The target is a quercetin dioxygenase-like cupin family protein from Kribbella shirazensis, possibly a single domain of it. The site combines a strand surface of small hydrophobic and charged side chains with neighbouring loops and the C-terminal tail.

Target sequence: MTDVATRAFGERMDLESALPAVIRALPAASSVVTAHKLKAAGCDVLFVAAAAGTELPRHDHDTQNATVIISGGMVLVTDQGERRYGPGEWYQTRPGEMHALRFDADTVQIELRFVQP

Starting antibody Fv: VH: QVQLLESGGGLVQPGRSLRLSCAASGFTLSNYDMHWVRQPPGKGLEWVSGSRTNGDYTVYADSVKGRFTISRDSAKNSLHLQMNSLRVEDTALYYCAKNPYDTRGYTSFTNAFGIWGQGTMVTVSS VL: AIRMTQSPSSLSASVGDRVTITCRASQSVWDYLNWYQQKPGKAPNLLIYAADDLQSGVPSRFSGSGSGTDFTLTISSLQPEDFATYYCQQHYSSRRTFGGGTKVEIK

Predicted complex (target, then binder):
Amino acid sequence: MTDVATRAFGERMDLESALPAVIRALPAASSVVTAHKLKAAGCDVLFVAAAAGTELPRHDHDTQNATVIISGGMVLVTDQGERRYGPGEWYQTRPGEMHALRFDADTVQIELRFVQP
Amino acid sequence: QVQLLESGGGLVQPGRSLRLSCAASGFTLSNYDMHWVRQPPGKGLEWVSGSRTNGDYTVYADSVKGRFTISRDSAKNSLHLQMNSLRVEDTALYYCAKNPYDTRGYTSFTNAFGIWGQGTMVTVSS
Amino acid sequence: AIRMTQSPSSLSASVGDRVTITCRASQSVWDYLNWYQQKPGKAPNLLIYAADDLQSGVPSRFSGSGSGTDFTLTISSLQPEDFATYYCQQHYSSRRTFGGGTKVEIK
């Protein structure tokens, strides 16, 4: 069964293969998820791949973020409740807004982090 | 040339208030994220508060939230810290800090303390 | 708040030594990590931002590495002017936090 091989502990999927070569050449931006960063004026663009079961604990950030799910899905947890986002869906998180993330599938997403004027 | 000059420190009793000022020269203060960072004598650095470029978003360390207020004065090109209900543990050298002067090649979230003032000493003691 | 743990708290080294300082975050700060140098009686100076980018005017013997939770500052060949206290600082969270500092002393 190919499922058994892809479910080996610590090797959920080949997350890098979900990203084009030019993206994989960008600097790594995290050790918790697979992430590569393109630095632009006023905006960091993060190309993220996360294994199913990955959780990012409750936190805030100093940026206005907009994220689109390319494949897989995740649950955004805020003080207002929980909401799941799947492929093609966008979500935003605002500066100072406390939130957590749970990835319920192997997920590829693109995250735009804006410096507010 | 870019400079920050803090003032308003002094010796005060616990429970009283003090207002710090940070005069900026060589740049327009309202265009930059600005911060207060403190250092108790002989100890490490502690971030106190920050104000985003337009002044609409302010944030505080938990230890000072509800007691301290950061603000800007565009007419005077200055940053301020109103410190109410002062405690002995607020005793520190207070620095004003901003993003690096030459950050446009790094403007995608280089939010660092690139330029610092000399600090103003606040001593809270009975 | 995100806790930043620096190691070691102090070290003694000789001119020419390679020095390595580590910083660990209690949760991911991605690459939003800065390093500062502070000499006694002086304000801190920014050395490195975005984990591995040298601030203008900083000698190339300084380098940073890491992302996520584990970060390293390296001085490849320690110079007399490098004896100072070094701090890491995350700015991923709106509530910035510093590490406890690492004092580098002359042996």

All structures and outcomes here came from computation, and none from experiment. Binder residues carry HC (heavy chain) or LC (light chain), and residues without a prefix belong to the target. Numbering is sequential along each chain rather than by an antibody scheme.

In the starting model, LC W30 lay on a patch including V33, A35, L46 and V48, while LC D31 and LC D53 formed salt bridges with K37 and K39. CDR-L3 and CDR-H2 met the loop running from H59 to D62, and CDR-H3 reached G42, C43 and V115.

Relative to the starting design, HC Y57F/F109P was predicted to strengthen the interaction. In CDR-H2, HC F57 kept the tyrosine's packing on P95 but had no hydroxyl to bond with the G96 backbone. In CDR-H3, HC F109 had rested on G42, C43 and V115, whereas the proline sat against C43, D44, T63 and R113. HC Y106 gained packing on F114 and HC T107 a backbone hydrogen bond with V115, although HC N111 lost its bond to D62. The compact, rigid proline may have helped the loop settle, but neither substitution was tested alone. Both were carried forward.

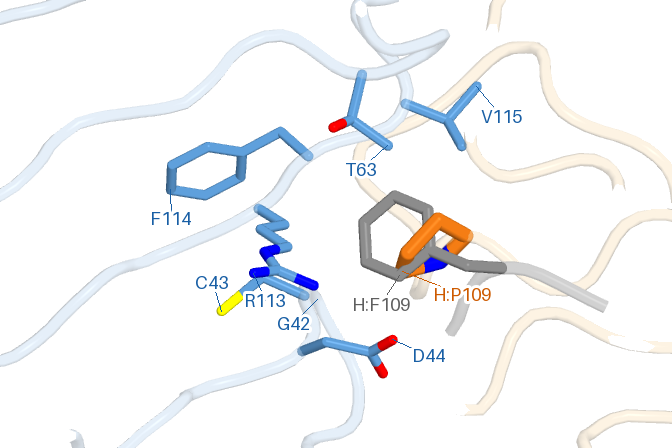
HC F109P beside G42, C43, D44, T63, R113, F114 and V115, with the old side chain gray, the new one orange and target residues blue. Here and below, any dashes link polar atoms that lie close in one sampled model; the text follows the consensus of the predictions, so the two can differ.

The predicted affinity conferred by LC Y32F/S93G fell far below that of the best design so far. LC Y32 in CDR-L1 had hydrogen-bonded to D44 and R113 and packed on R113, and LC S93 in CDR-L3 had bonded to D60. The mutant could not be placed reliably on the target. Each substitution removed a hydroxyl facing a charged partner, so either or both could have been responsible.

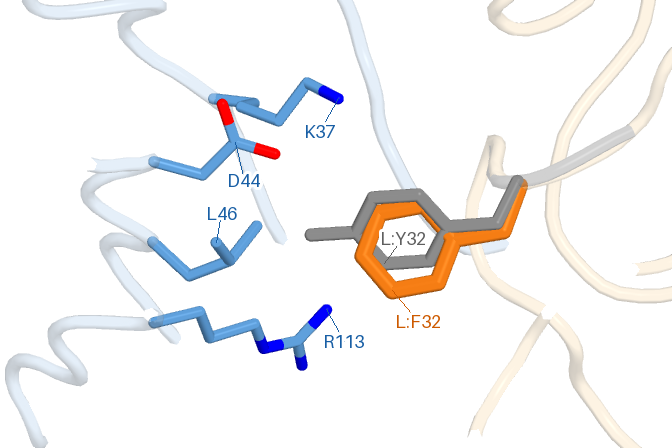
LC Y32F overlaid on the earlier pose, with K37, D44, L46 and R113.

With HC T103S, predicted binding held about steady. This CDR-H3 threonine had packed on V115, and serine, a methyl group smaller, made no lasting contact. HC P109 picked up packing on V115, which may have compensated. The substitution was not kept.

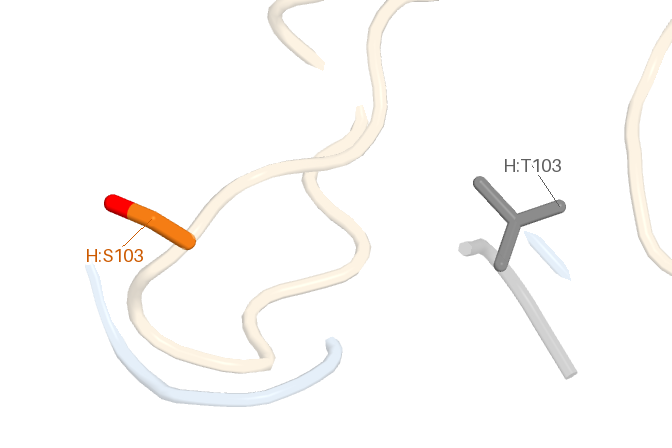
HC T103S, the old binder overlaid on the new pose, with no target residue close enough to draw.

LC S93K made the modelled interaction far weaker than in the best design so far. The serine had hydrogen-bonded to D60, and with lysine there was no dependable model of the complex. A positive charge might seem to suit an aspartate, but this position probably needed a short hydrogen-bonding group and could not use a long, flexible one.

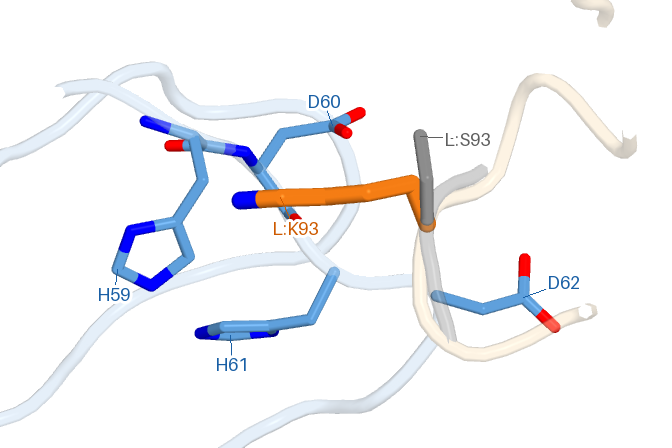
LC S93K overlaid on the earlier pose, with H59, D60, H61 and D62.

The affinity expected from HC R52F with LC S28Y trailed the best design so far by a wide margin. HC R52 in CDR-H2 had formed a salt bridge with D62 and bonded to its backbone, while LC S28 in CDR-L1 had packed on V32. No convincing binding arrangement emerged. Phenylalanine can make neither of the arginine's polar interactions, and tyrosine may have crowded V32, but the two effects could not be separated.

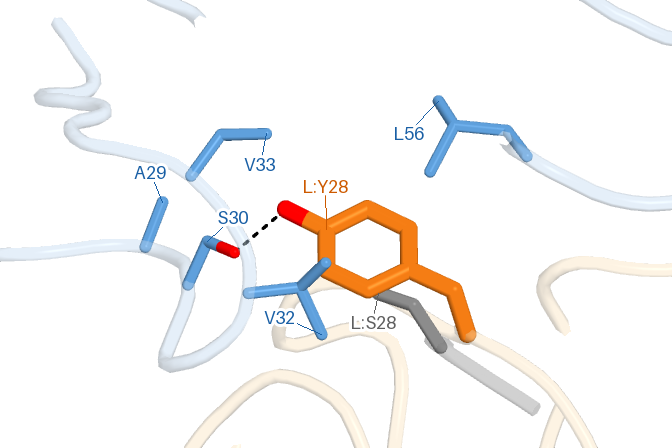
LC S28Y with A29, S30, V32, V33 and L56.

With LC R96K, predicted binding improved over the best design so far. Arginine and lysine at this CDR-L3 position both formed a salt bridge with D62, so the contacts did not explain the gain. The slimmer lysine possibly fitted more easily near an aspartate that HC R52 also engaged. It was carried forward.

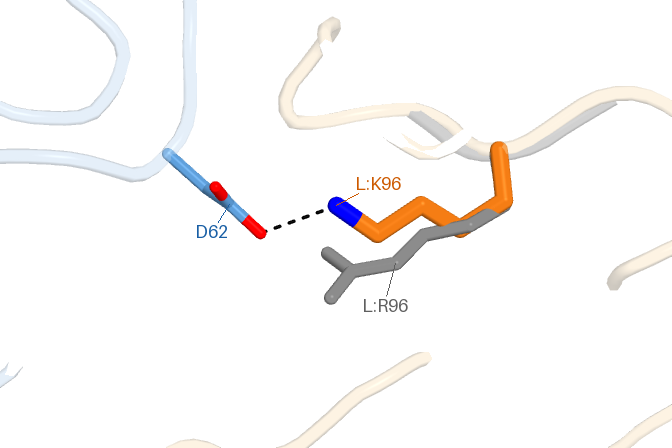
LC R96K with D62.

Relative to this updated design, HC R104Q left the predicted interaction about as strong as before. Neither side chain at this CDR-H3 position held on to the target, which suggests that the charge contributed little. LC D31 lost its backbone bond and packing with A29 at no evident cost. Arginine was retained.

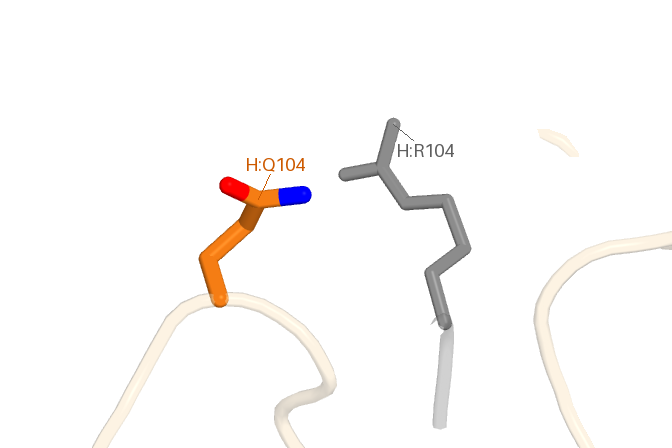
HC R104Q, the old binder overlaid on the new pose, with no target residue within drawing range.

The computed affinity conferred by HC T107V roughly equalled that of the best design so far. The CDR-H3 threonine had only grazed G42, C43 and V115. Valine, similar in shape but nonpolar, packed on V115 and made a backbone hydrogen bond with G42. These closer contacts brought no clear benefit, and valine was not adopted.

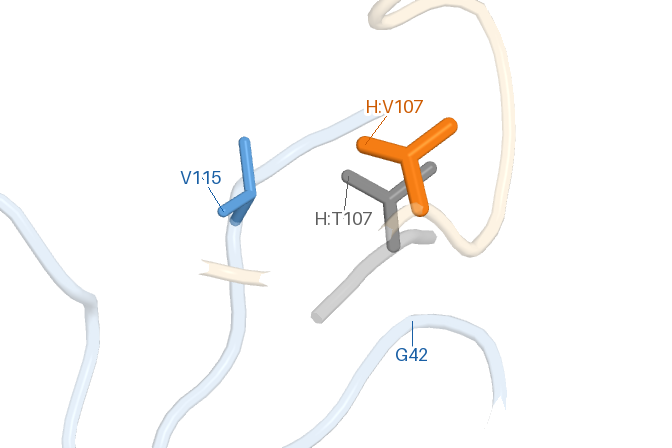
HC T107V with G42 and V115.

With LC S94D, predicted binding deteriorated sharply. This CDR-L3 serine had bonded to D60 through both backbone and side chain and had packed on D62. The mutant's position on the target was left uncertain. Aspartate would put a negative charge next to both acidic residues, making repulsion the likely cause.

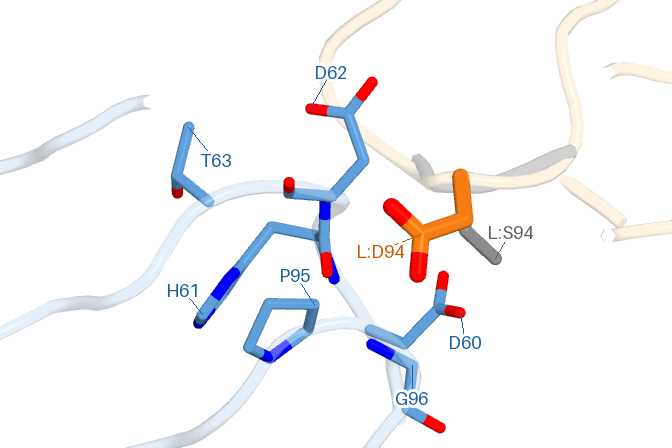
LC S94D overlaid on the earlier pose, with D60, H61, D62, T63, P95 and G96.

HC G105A made the modelled interaction neither clearly stronger nor weaker. The CDR-H3 glycine had just brushed Q116, and alanine found no consistent partner, while LC D31 lost its packing on A29. The added methyl group appeared to be tolerated but unused, and glycine stayed.

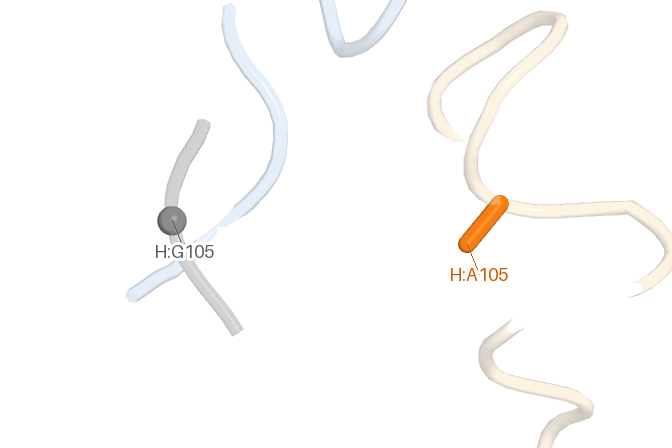
HC G105A, the old binder overlaid on the new pose, with no target residue near enough to show.

The predicted affinity conferred by HC P109R with LC D31P was far below that of the best design so far. HC P109 had nestled against C43, D44, T63 and V115. LC D31 in CDR-L1 had packed on A29 and K37, with a backbone bond to the former and a salt bridge to the latter. No trustworthy complex was obtained. Proline lacks both the aspartate's charge and its backbone NH, and arginine would bring bulk and positive charge near R113. Either substitution might have sufficed.

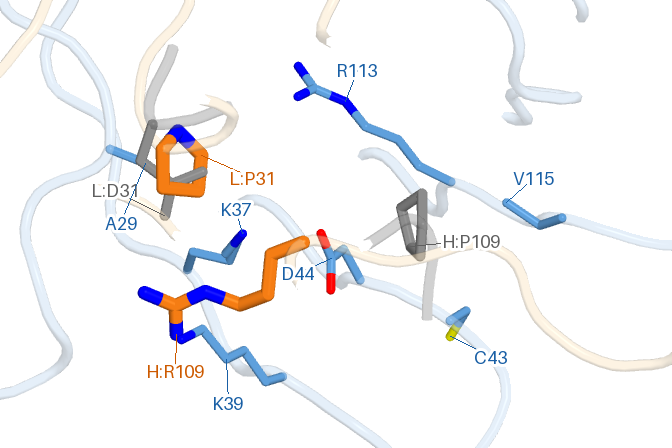
HC P109R and LC D31P overlaid on the earlier pose, with A29, K37, K39, C43, D44, R113 and V115.

With HC R104K, expected binding stayed level with the best design so far. Lysine, like arginine and glutamine at this position, formed no persistent contact, consistent with a side chain that took little part in the interface. It was not carried forward.

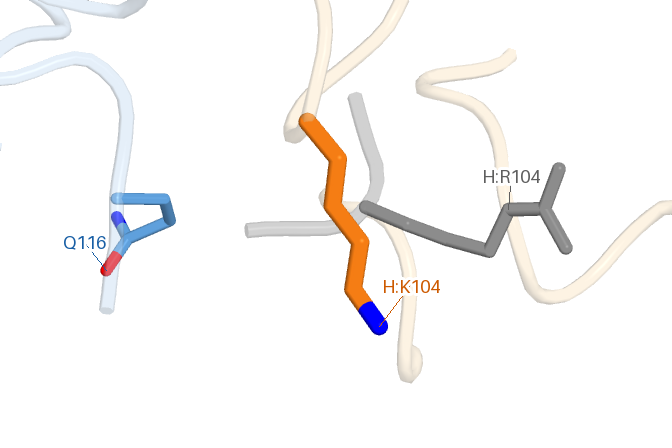
HC R104K with Q116.

Relative to the best design so far, HC G105P left the predicted strength of the interaction about the same. Where glycine had skimmed Q116, proline packed on P117, and HC Y106 gained a backbone hydrogen bond with V115. This part of CDR-H3 seemed to accept a stiffer backbone without profiting from contacts to the target's tail. Glycine was again retained.

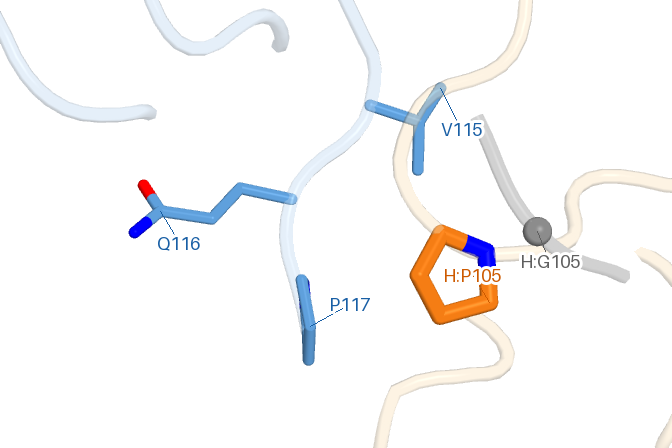
HC G105P with V115, Q116 and P117.

The predicted affinity conferred by LC Y92D exceeded that of the best design so far. The CDR-L3 tyrosine had packed on H59 and H61, hydrogen-bonded to H59 and made a backbone bond with D62. Aspartate instead bonded to H61 through backbone and side chain and formed a salt bridge with R113. LC W30 lost its packing on R113, and LC Y32 its hydrogen bond to that residue. Giving the arginine an oppositely charged partner probably outweighed these losses and the missing ring. The substitution was carried forward.

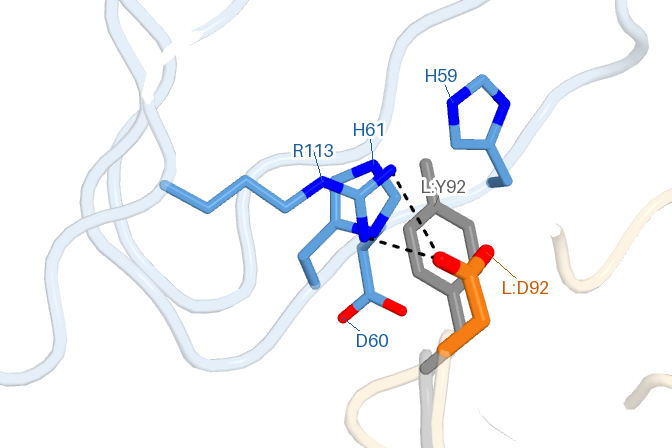
LC Y92D with H59, D60, H61 and R113.

With LC K96S, computed binding dropped steeply from the best design so far. The lysine's salt bridge with D62 disappeared, and serine made no stable contact. The binder shifted on the target, losing the packing of HC F57 on D62 and G96 and the backbone bond from HC T107 to G42. As arginine and lysine had both reached D62, a long positive side chain here appeared to help hold the whole Fv in place. Lysine stayed.

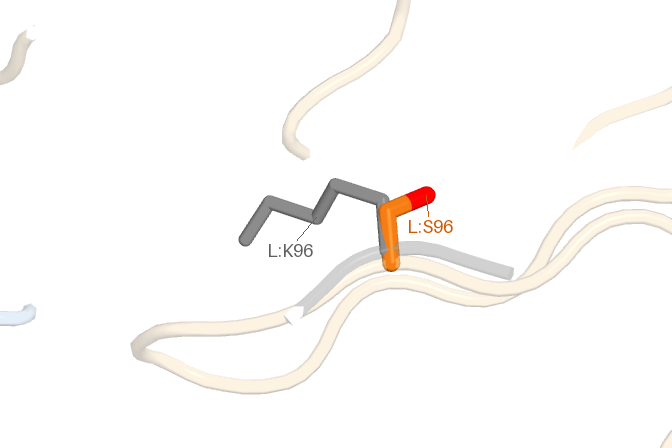
LC K96S, the old binder overlaid on the new pose, with no target residue close enough to draw.

Relative to the best design so far, LC Y32R was predicted to weaken the interaction. The tyrosine had bonded to D44 and packed on R113. Arginine formed a salt bridge with D62 but brought its positive charge close to R113. LC W30 regained packing on R113 and LC D92 added a backbone bond with D62, while HC F57, HC T107 and HC S108 lost contacts with D62, G42 and K39, respectively. Repulsion and the lost D44 bond probably cost more than the new salt bridge returned, and the mutant was set aside.

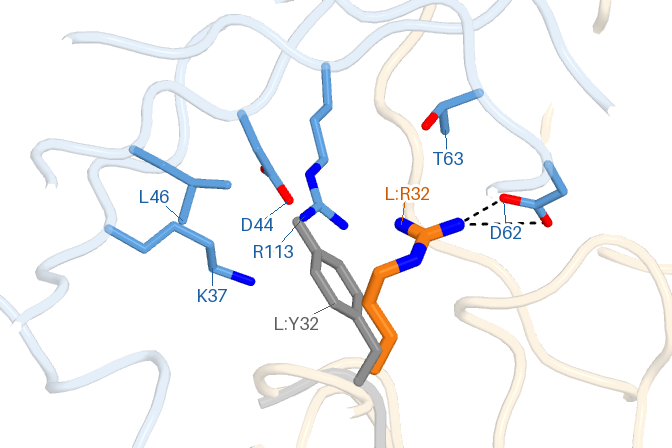
LC Y32R with K37, D44, L46, D62, T63 and R113.

The affinity predicted for LC Y32L/R95G lagged far behind that of the best design so far. Leucine could not bond to D44 and made only glancing contact with K37 and R113. At LC position 95 in CDR-L3, neither arginine nor glycine engaged the target steadily. HC F57 lost packing on D62, HC S108 its backbone bond with A40, and LC D31 its packing on K37. Loss of the tyrosine was a plausible cause, since every mutant lacking it fared worse, but glycine may also have loosened CDR-L3.

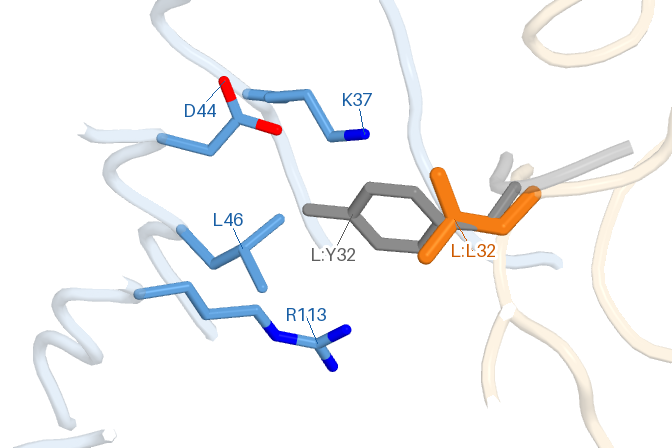
LC Y32L with K37, D44, L46 and R113.

The best design overall carried HC Y57F/F109P and LC Y92D/R96K. It was confidently placed on the target and predicted to bind far better than the starting design.

Final sequence: VH: QVQLLESGGGLVQPGRSLRLSCAASGFTLSNYDMHWVRQPPGKGLEWVSGSRTNGDFTVYADSVKGRFTISRDSAKNSLHLQMNSLRVEDTALYYCAKNPYDTRGYTSPTNAFGIWGQGTMVTVSS VL: AIRMTQSPSSLSASVGDRVTITCRASQSVWDYLNWYQQKPGKAPNLLIYAADDLQSGVPSRFSGSGSGTDFTLTISSLQPEDFATYYCQQHDSSRKTFGGGTKVEIK

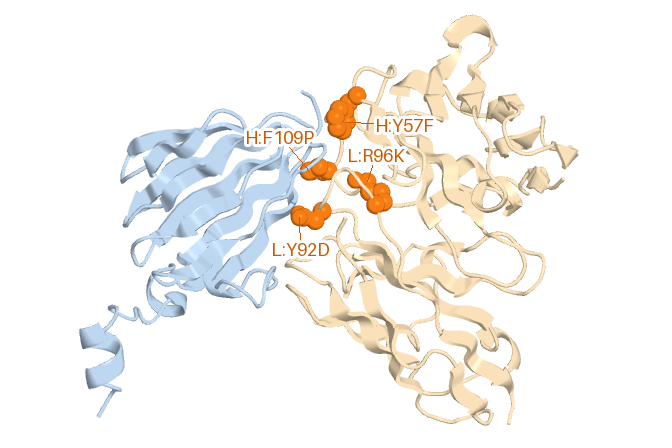
The whole final complex, with the target pale blue, the binder pale orange and side chains that differ from the start as orange spheres.

The predictions favored matching the target's charges closely. The acidic loop was best served by a long positive residue at LC 96 facing D62, lysine ahead of arginine, and by serines at LC 93 and LC 94 facing D60. R113 suited an aspartate at LC 92, with tyrosine at LC 32 packing on it and bonding to D44. HC R52, LC D31 and the phenylalanine and proline at HC 57 and HC 109 also belonged to the favored interface, though they were only changed in pairs. LC W30 on the hydrophobic patch and LC D53 opposite K39 were never varied.

The models disfavored a negative charge at LC 94, a long side chain at LC 93, a positive charge at LC 32 beside R113, and loss of the LC 96 salt bridge. HC positions 103, 104, 105 and 107 tolerated the substitutions tried, but extra packing on the target's tail from these positions brought no predicted gain.